# Tuning a minibinder against an MmcQ/YjbR family protein

## The starting design

The design is a 65-residue, three-helix minibinder aimed at an MmcQ/YjbR family DNA-binding protein from Acidobacteriota. Structures and binding changes alike are computed here, not measured in the lab.

Target sequence: MNIEQLRKYCLSFQGATEDIKWGADLCFSVGAKMFCVTGADGGGGMSFKCTPQKFDELIERQGIDPAAYVGRYKWVHISNQKAVTPKELKDLIAESYRLVFDKLPPNVKKSIS

Starting binder: SLMIKMMQELLEKLVKLGPEASHLATLMQIFITEVEDDPDVDEEEAMEIFEKMMEDYMKLMKEQQ

Computed backbone of the complex, before any changes:
């Protein structure tokens, strides 16, 4: 999945926005909370949030590690997309969106829905 | 909370010193958000982790002089 495909997919979720943060990171958010981040040039890999079960499965794969500092919150870092199929990656990003959306304040959820 | 507000203010000051470590700043923002949403957070442990992230940011800034 290239950066244009990633943008199209991430922005397909209701209330999703994109922003280039700090000059170099492409960040996809819902309700001002990030659910997927990557380098703005398409490099540096990709990070998103997982369920505990999926996190434990993914970090055993070569090319997927706990994200630095935030692995305790079940964020993974994918350094090599060959560790997942395109379909699997889309499902994982959708799950990250749902996990982040579910923790939004009720009034924020309502404004998006 | 006072802890979350302090973390957010520290991040904003840190990135003004030099935006060159943008990926680490993104991780710091993710961390702040997760801590805010965690009802079981140990605030002392969270502050220790955040302080480590600030130290790592400052090291990157020095390497980029």
């Amino acid at each position: 999945m290239n950066i244009e495909q990633l943008r199209k997919y991430c922005l397909s979720f209701q209330g999703a926005t994109e922003d280039i943060k700090w000059g170099a990171d492409l960040c996809f958010s819902v309700g001002a909370k990030m659910f997927c981040v990557t380098g703005a040039d398409g490099g540096g890999g990709m990070s998103f949030k997982c369920t505990p079960q999926k996190f434990d499965e993914l970090i055993e794969r070569q090319g997927i590690d706990p994200a630095a500092y935030v692995g305790r919150y079940k964020w993974v870092h994918i350094s090599n997309q060959k560790a997942v199929t395109p379909k699997e990656l889309k499902d994982l990003i959708a799950e990250s969106y749902r996990l982040v959306f579910d923790k939004l304040p009720p009034n924020v959820k309502k404004s998006i829905s | 909370s006072l802890m979350i507000k302090m973390m957010q203010e520290l991040l904003e000051k840190l990135v003004k010193l030099g935006p060159e470590a943008s990926h680490l700043a993104t991780l710091m923002q993710i961390f702040i958000t997760e801590v805010e949403d965690d009802p079981d957070v140990d605030e002392e442990e969270a502050m220790e982790i955040f302080e480590k992230m600030m130290e790592d940011y400052m090291k990157l800034m020095k390497e980029q002089q």

Helix 2 supplies most of the interface. Its Ile30 rests among the target's Met34, Val37, Val70 and Trp75, while its Glu34 forms a salt bridge with target Lys49 and a hydrogen bond with target Trp75. Helices 1 and 2 meet target Trp22, and helix 3 lies along the target loop bearing Tyr69 and Arg72. Every change below is in the binder.

## P19F+I30L+E45D+D56E

This combination is predicted to compromise affinity severely. At binder position 30, leucine branches differently from isoleucine and no longer reaches target Val37. The shorter Asp45 keeps its salt bridge to target Arg72, but the longer Glu56 loses the hydrogen bond to target Tyr69. Even conservative substitutions can disturb a fit.

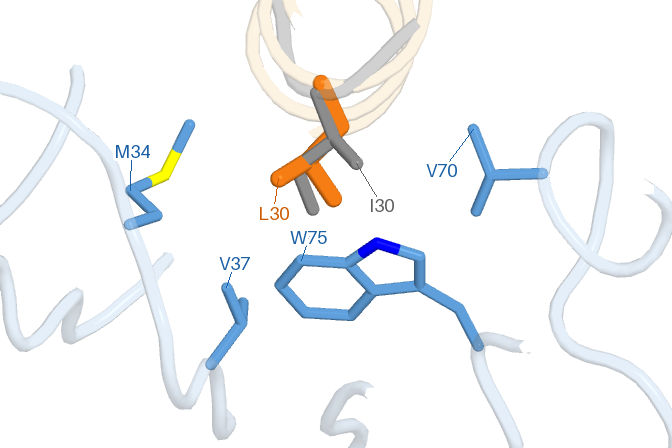
I30L beside target Met34, Val37, Val70 and Trp75, with the old side chain gray, the new one orange and target residues blue. Only one of the repeated predictions is pictured each time, with dashes for its possible hydrogen bonds; the discussion ignores those that don't recur across predictions.

## T26F+D37Q+M53I+D56I

The verdict is a predicted loss. In helix 2, phenylalanine extends to target Ser47 but lacks the hydroxyl that lets Thr26 hydrogen-bond to target Trp22 and Asp25. Neutral Gln37 gives up the salt bridge to target Lys33, and Ile56 cannot hydrogen-bond to target Tyr69.

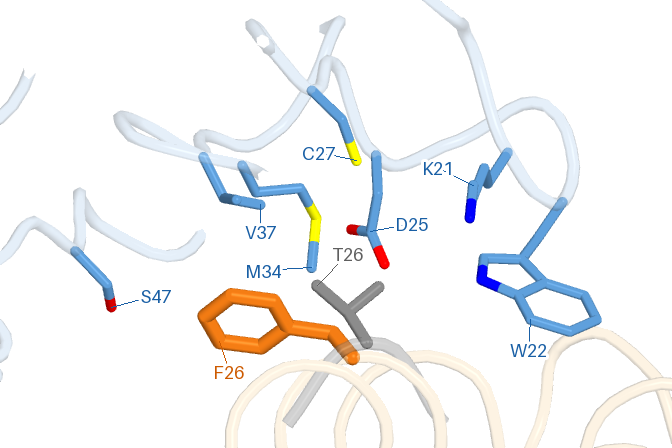
T26F with target Trp22, Asp25, Met34, Val37 and Ser47.

## V41P+E45A+Y57R

In silico, these changes should lower affinity. Alanine at binder position 45 removes the salt bridge to target Arg72, and binder Asp38 leaves target Tyr73. Neither Pro41 nor Arg57 holds a target contact, so any effect of theirs may come through the binder's shape.

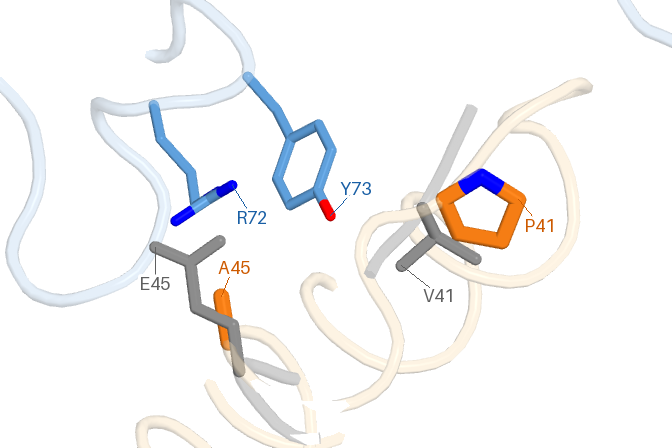
E45A and V41P near target Arg72 and Tyr73.

## V15L+A25N+I30M+F31L

With these changes, modelled affinity will probably fall sharply. Binder Met30 keeps isoleucine's partners, while Leu31 retains target Tyr73 but loses Val70. The larger Leu15 and Asn25 still meet target Trp22, yet binder Thr26 loses its hydrogen bond to that residue, possibly through crowding.

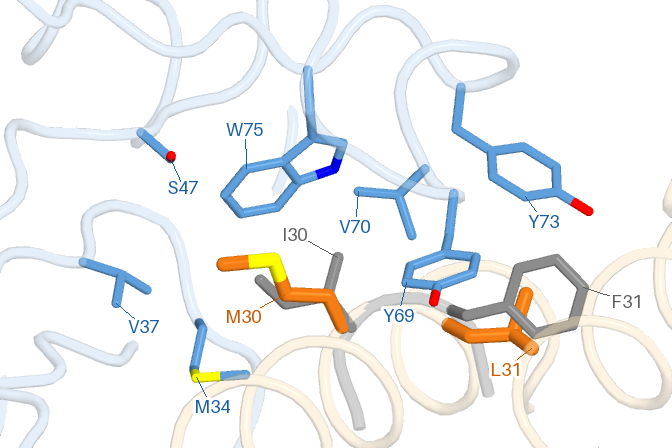
I30M and F31L among target Met34, Val37, Val70, Tyr73 and Trp75.

## L11M+S22Q+E34H+M53I

This set is predicted to weaken binding. Binder His34 preserves the hydrogen bond to target Trp75 but, lacking a negative charge, forms no salt bridge with target Lys49. Gln22 adds a hydrogen bond to the backbone of target Trp22, while binder Thr26 loses its own to that residue.

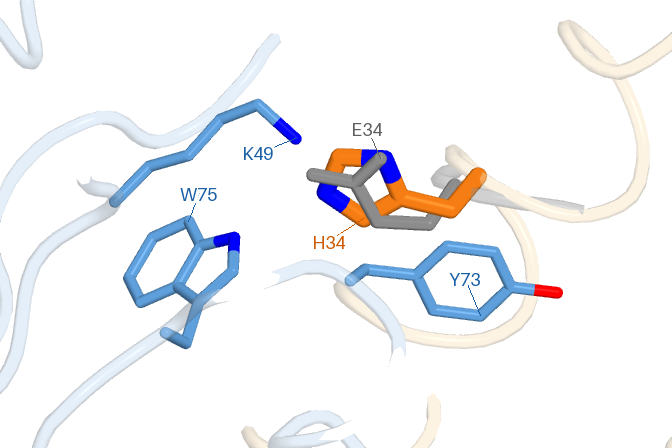
E34H facing target Lys49, Tyr73 and Trp75.

## L11V+L24W+L27V+E45N

Here the computed verdict is a loss. Binder Trp24 and Val27 both lie against target Tyr69, but the shorter Val11 no longer reaches target Trp22. Asn45 reduces the salt bridge with target Arg72 to a hydrogen bond.

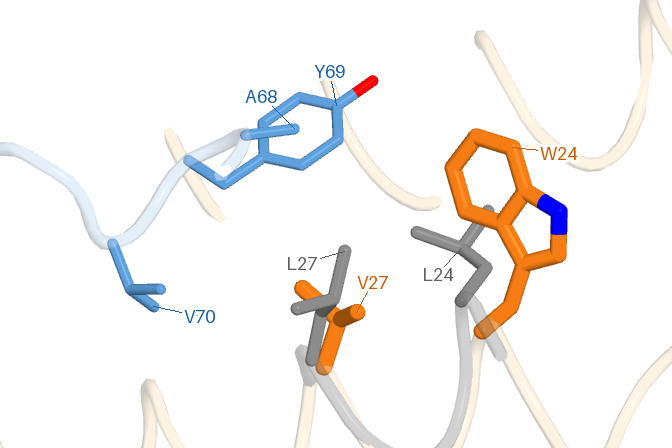
L27V and L24W beside target Ala68, Tyr69 and Val70.

## A25W+T26R+I49D+D56F

In silico, this group should lower affinity greatly. Binder Arg26 and Asp49 gain salt bridges to target Asp19 and Arg72, respectively. However, Trp25 sits against target Lys21 instead of Trp22, and the hydrogen bonds of binder Thr26 and Asp56 disappear. New charge pairs seem a poor trade for a close fit.

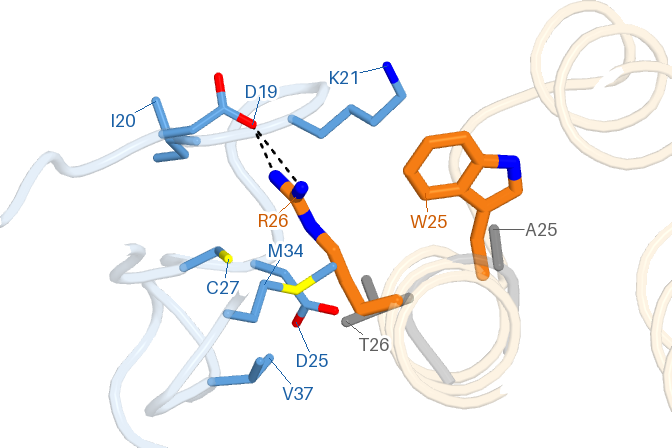
T26R and A25W near target Asp19, Lys21, Asp25, Met34 and Val37.

## K16A+F31L+E45A

With this trio, predicted affinity increases. Binder Leu31 keeps target Tyr73 while losing Val70, and Ala45 rests against target Arg72 without a salt bridge. Position 16 stays off the interface. Elsewhere, binder Ser22 gains hydrogen bonds to the target backbone at Lys21 and Ala24, which may explain the improvement.

F31L and E45A each appeared earlier in a losing set, so a group's result cannot be assigned to each member. All three changes carry forward into the best design so far.

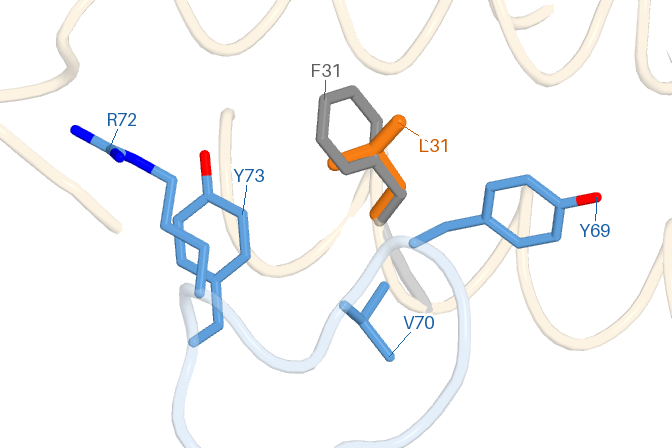
F31L beside target Val70 and Tyr73.

## V15F+H23N+E34W

These changes are predicted to compromise affinity badly. Binder Trp34 still touches target Lys49 and Tyr73 but loses both the salt bridge and the hydrogen bond to target Trp75. Asn23 drops histidine's hydrogen bond to target Asp25, and binder Ser22 loses part of its hold on the target backbone.

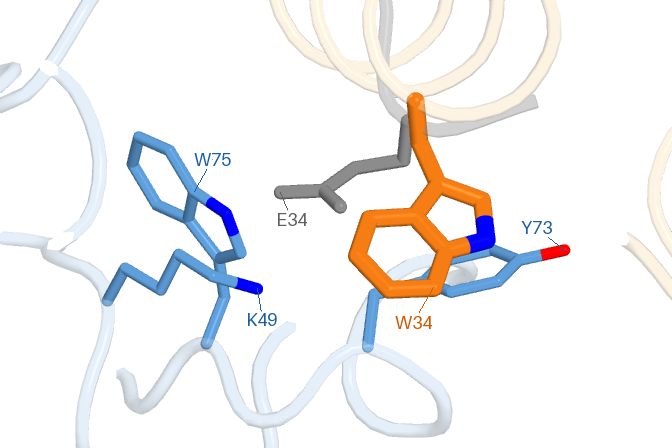
E34W facing target Lys49, Tyr73 and Trp75.

## V15M+S22H+D42F+D56S

The verdict is a large predicted loss. At the start of helix 2, little Ser22 hydrogen-bonds to the target backbone at Lys21, Ala24 and Asp25; bulkier histidine bonds only to the backbone of Trp22. In the binder loop, Phe42 removes the salt bridge that Asp42 now makes with target Arg72. Ser56 preserves the hydrogen bond to target Tyr69.

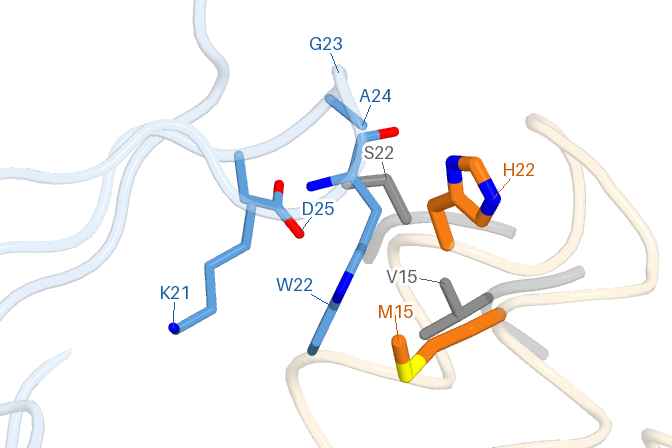
S22H and V15M along the target stretch from Lys21 to Asp25.

## G18Q+S22A+A25L+M53K

In silico, this set should reduce affinity steeply. Binder Ala22 still nestles against target Trp22 and Ala24, but without a hydroxyl it loses serine's hydrogen bonds to the target backbone. Leu25 and Lys53 keep their partners, though binder Asp42 and Ala45 both lose target Arg72.

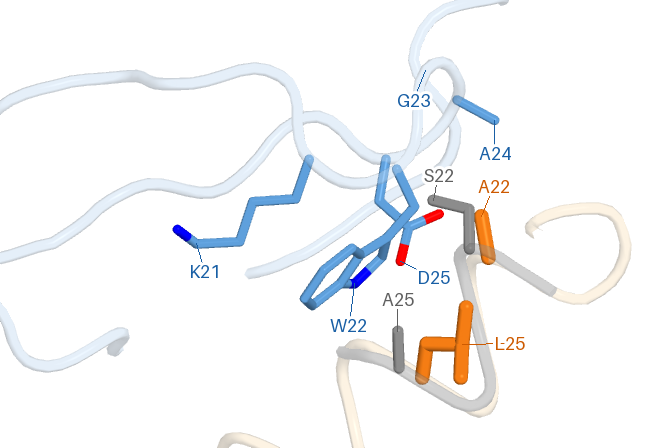
S22A and A25L near target Lys21, Trp22, Ala24 and Asp25.

## H23F+E34R+I49V+D56A

Given these changes, modelled affinity will probably drop a long way. Binder Arg34 brings a positive charge toward target Lys49 and loses both that partner and Trp75. Phe23 and Ala56 cannot maintain the hydrogen bonds to target Asp25 and Tyr69, respectively.

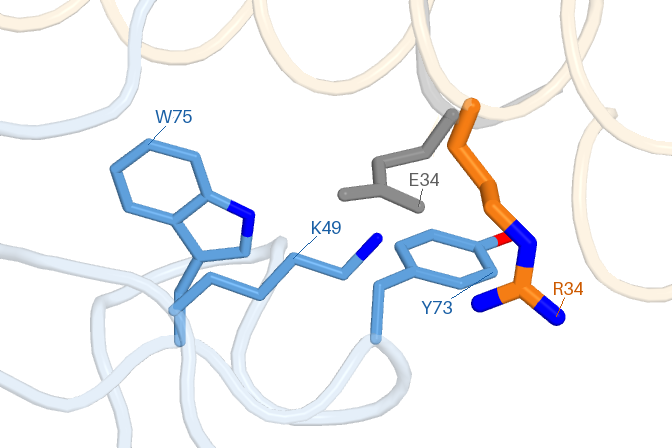
E34R with target Lys49, Tyr73 and Trp75.

## M6Q+L14I+H23R+M61K

This combination is predicted to boost affinity. Binder Arg23 replaces histidine's hydrogen bond to target Asp25 with a salt bridge, and also hydrogen-bonds to the backbone of target Gly44. Its length and charge suit this acidic spot. The other changed positions make no lasting target contact, so H23R is the likeliest contributor, although it is not tested alone. All four changes join the best design so far.

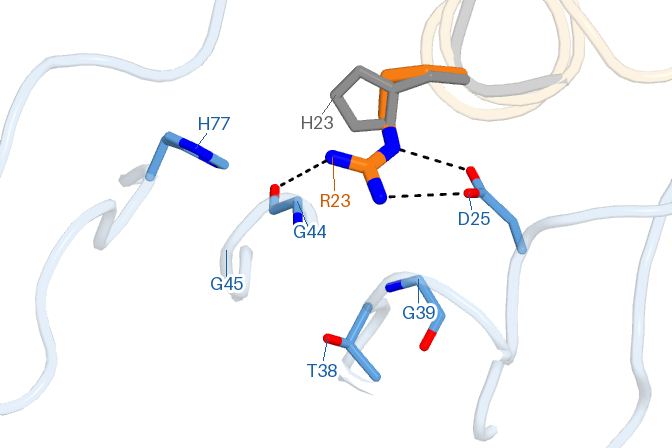
H23R with target Asp25 and Gly44.

## L31F+V41P+K52E+M53L

The computed verdict is roughly neutral. Binder Phe31 keeps target Tyr73 but loses Val70, which leucine has regained by this stage. Glu52 and Leu53 still lie against target Tyr69, suggesting that this surface tolerates some variety. The changes are not kept.

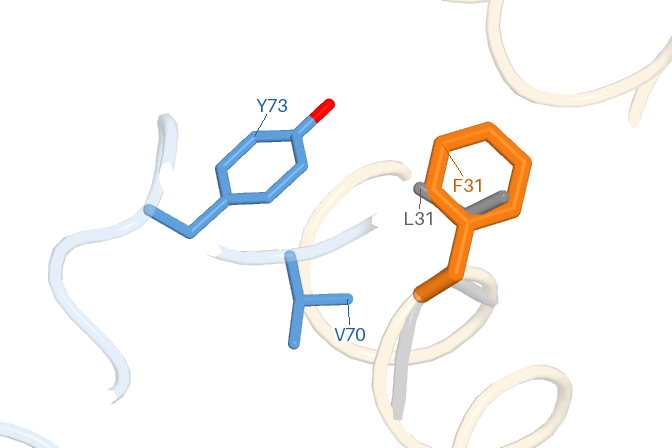
L31F beside target Val70 and Tyr73.

## E34D+A45M+I49E

In silico, these changes should weaken binding considerably. Binder Asp34 retains the bonds to target Lys49 and Trp75, and Glu49 adds bonds to target Arg72 and Tyr73. Yet Met45 only grazes Arg72, and binder Ser22 loses its hydrogen bonds to the target backbone. Perhaps the shorter aspartate shifts helix 2, but the contacts leave the cause unsettled.

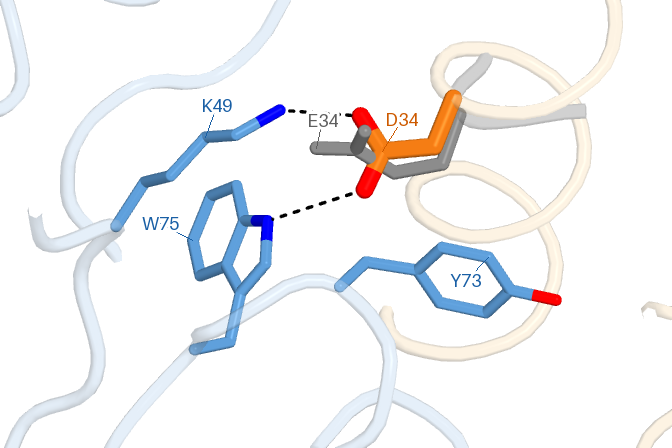
E34D facing target Lys49, Tyr73 and Trp75.

## L11I+D42V+A45L

With this set, predicted affinity decreases sharply. Binder Ile11 gains contact with target Trp22 and Leu45 stays against target Arg72, but uncharged Val42 abandons the salt bridge to that arginine. Binder Ser22 again loses its hold on the target backbone.

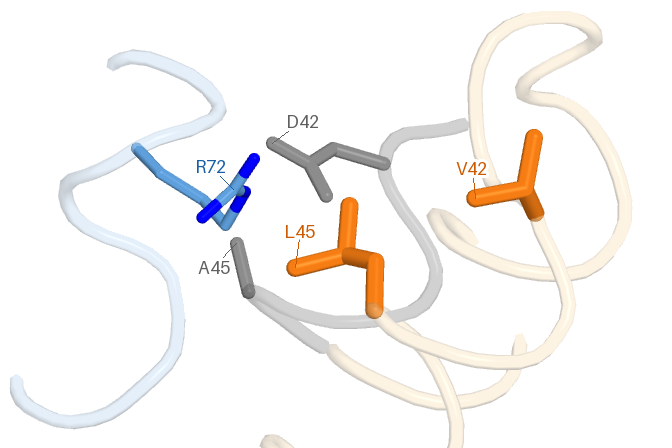
A45L and D42V near target Arg72.

## L11A+E34Y+D42N+M53R

These changes are predicted to cut affinity heavily. Binder Tyr34 hydrogen-bonds to target Lys49 and Trp75 but cannot pair charges with the lysine. Asn42 likewise forfeits the salt bridge to target Arg72, and Arg53 leaves target Tyr69. Polarity alone appears not to replace these negative charges.

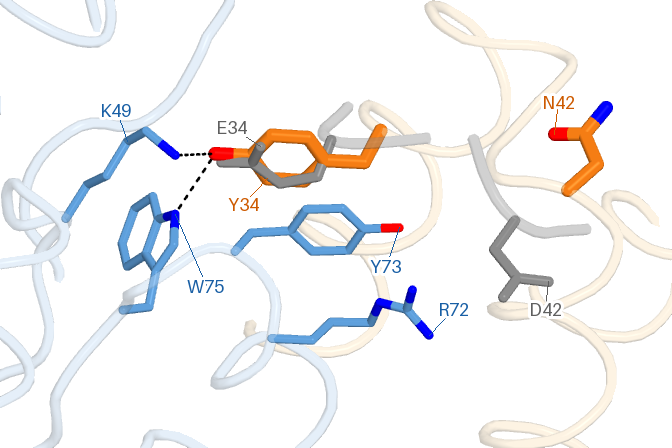
E34Y and D42N with target Lys49, Arg72, Tyr73 and Trp75.

## The overall best design

The best design combines K16A+F31L+E45A with M6Q+L14I+H23R+M61K. Its interface is modelled with confidence, and it is predicted to bind better than the start.

Final binder: SLMIKQMQELLEKIVALGPEASRLATLMQILITEVEDDPDVDEEAAMEIFEKMMEDYMKLKKEQQ

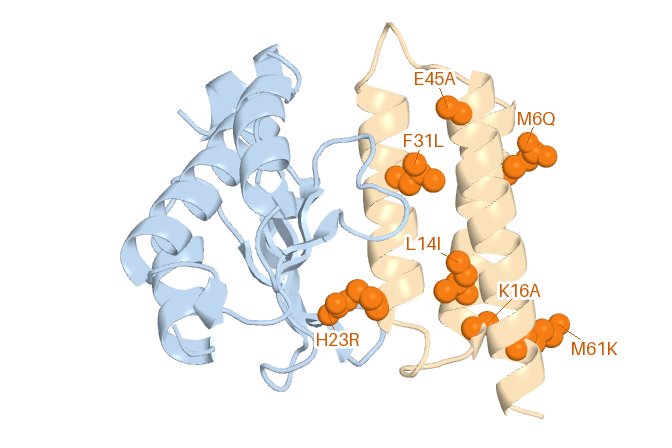
The final complex, with the target pale blue, the binder pale orange and side chains that differ from the start as orange spheres.

## What this target wants

Because changes always come in groups, these preferences are inferences. The predictions favor a helix 2 anchored by polar contacts at both ends. At one end, binder Ser22 offers a small hydroxyl to the target backbone, Arg23 pairs with target Asp25, and Thr26 hydrogen-bonds to the same aspartate. At the other, binder Glu34 engages target Lys49 and Trp75, and Asp37 pairs with target Lys33. Every design replacing Ser22, Thr26 or Glu34 fares worse.

Between these anchors, the predictions favor isoleucine at binder position 30, against target Met34, Val70 and Trp75, and leucine or phenylalanine at 31, against target Tyr73. Compact Val15 and Ala25 suit target Trp22. Target Arg72 is well served by binder Asp42 with a small Ala45, and target Tyr69 by nonpolar residues at binder positions 49 and 53 plus a hydrogen bond from Asp56.

The predictions argue against adding bulk around target Trp22, neutralizing binder position 34 or 42, or chasing new salt bridges at the expense of the existing fit.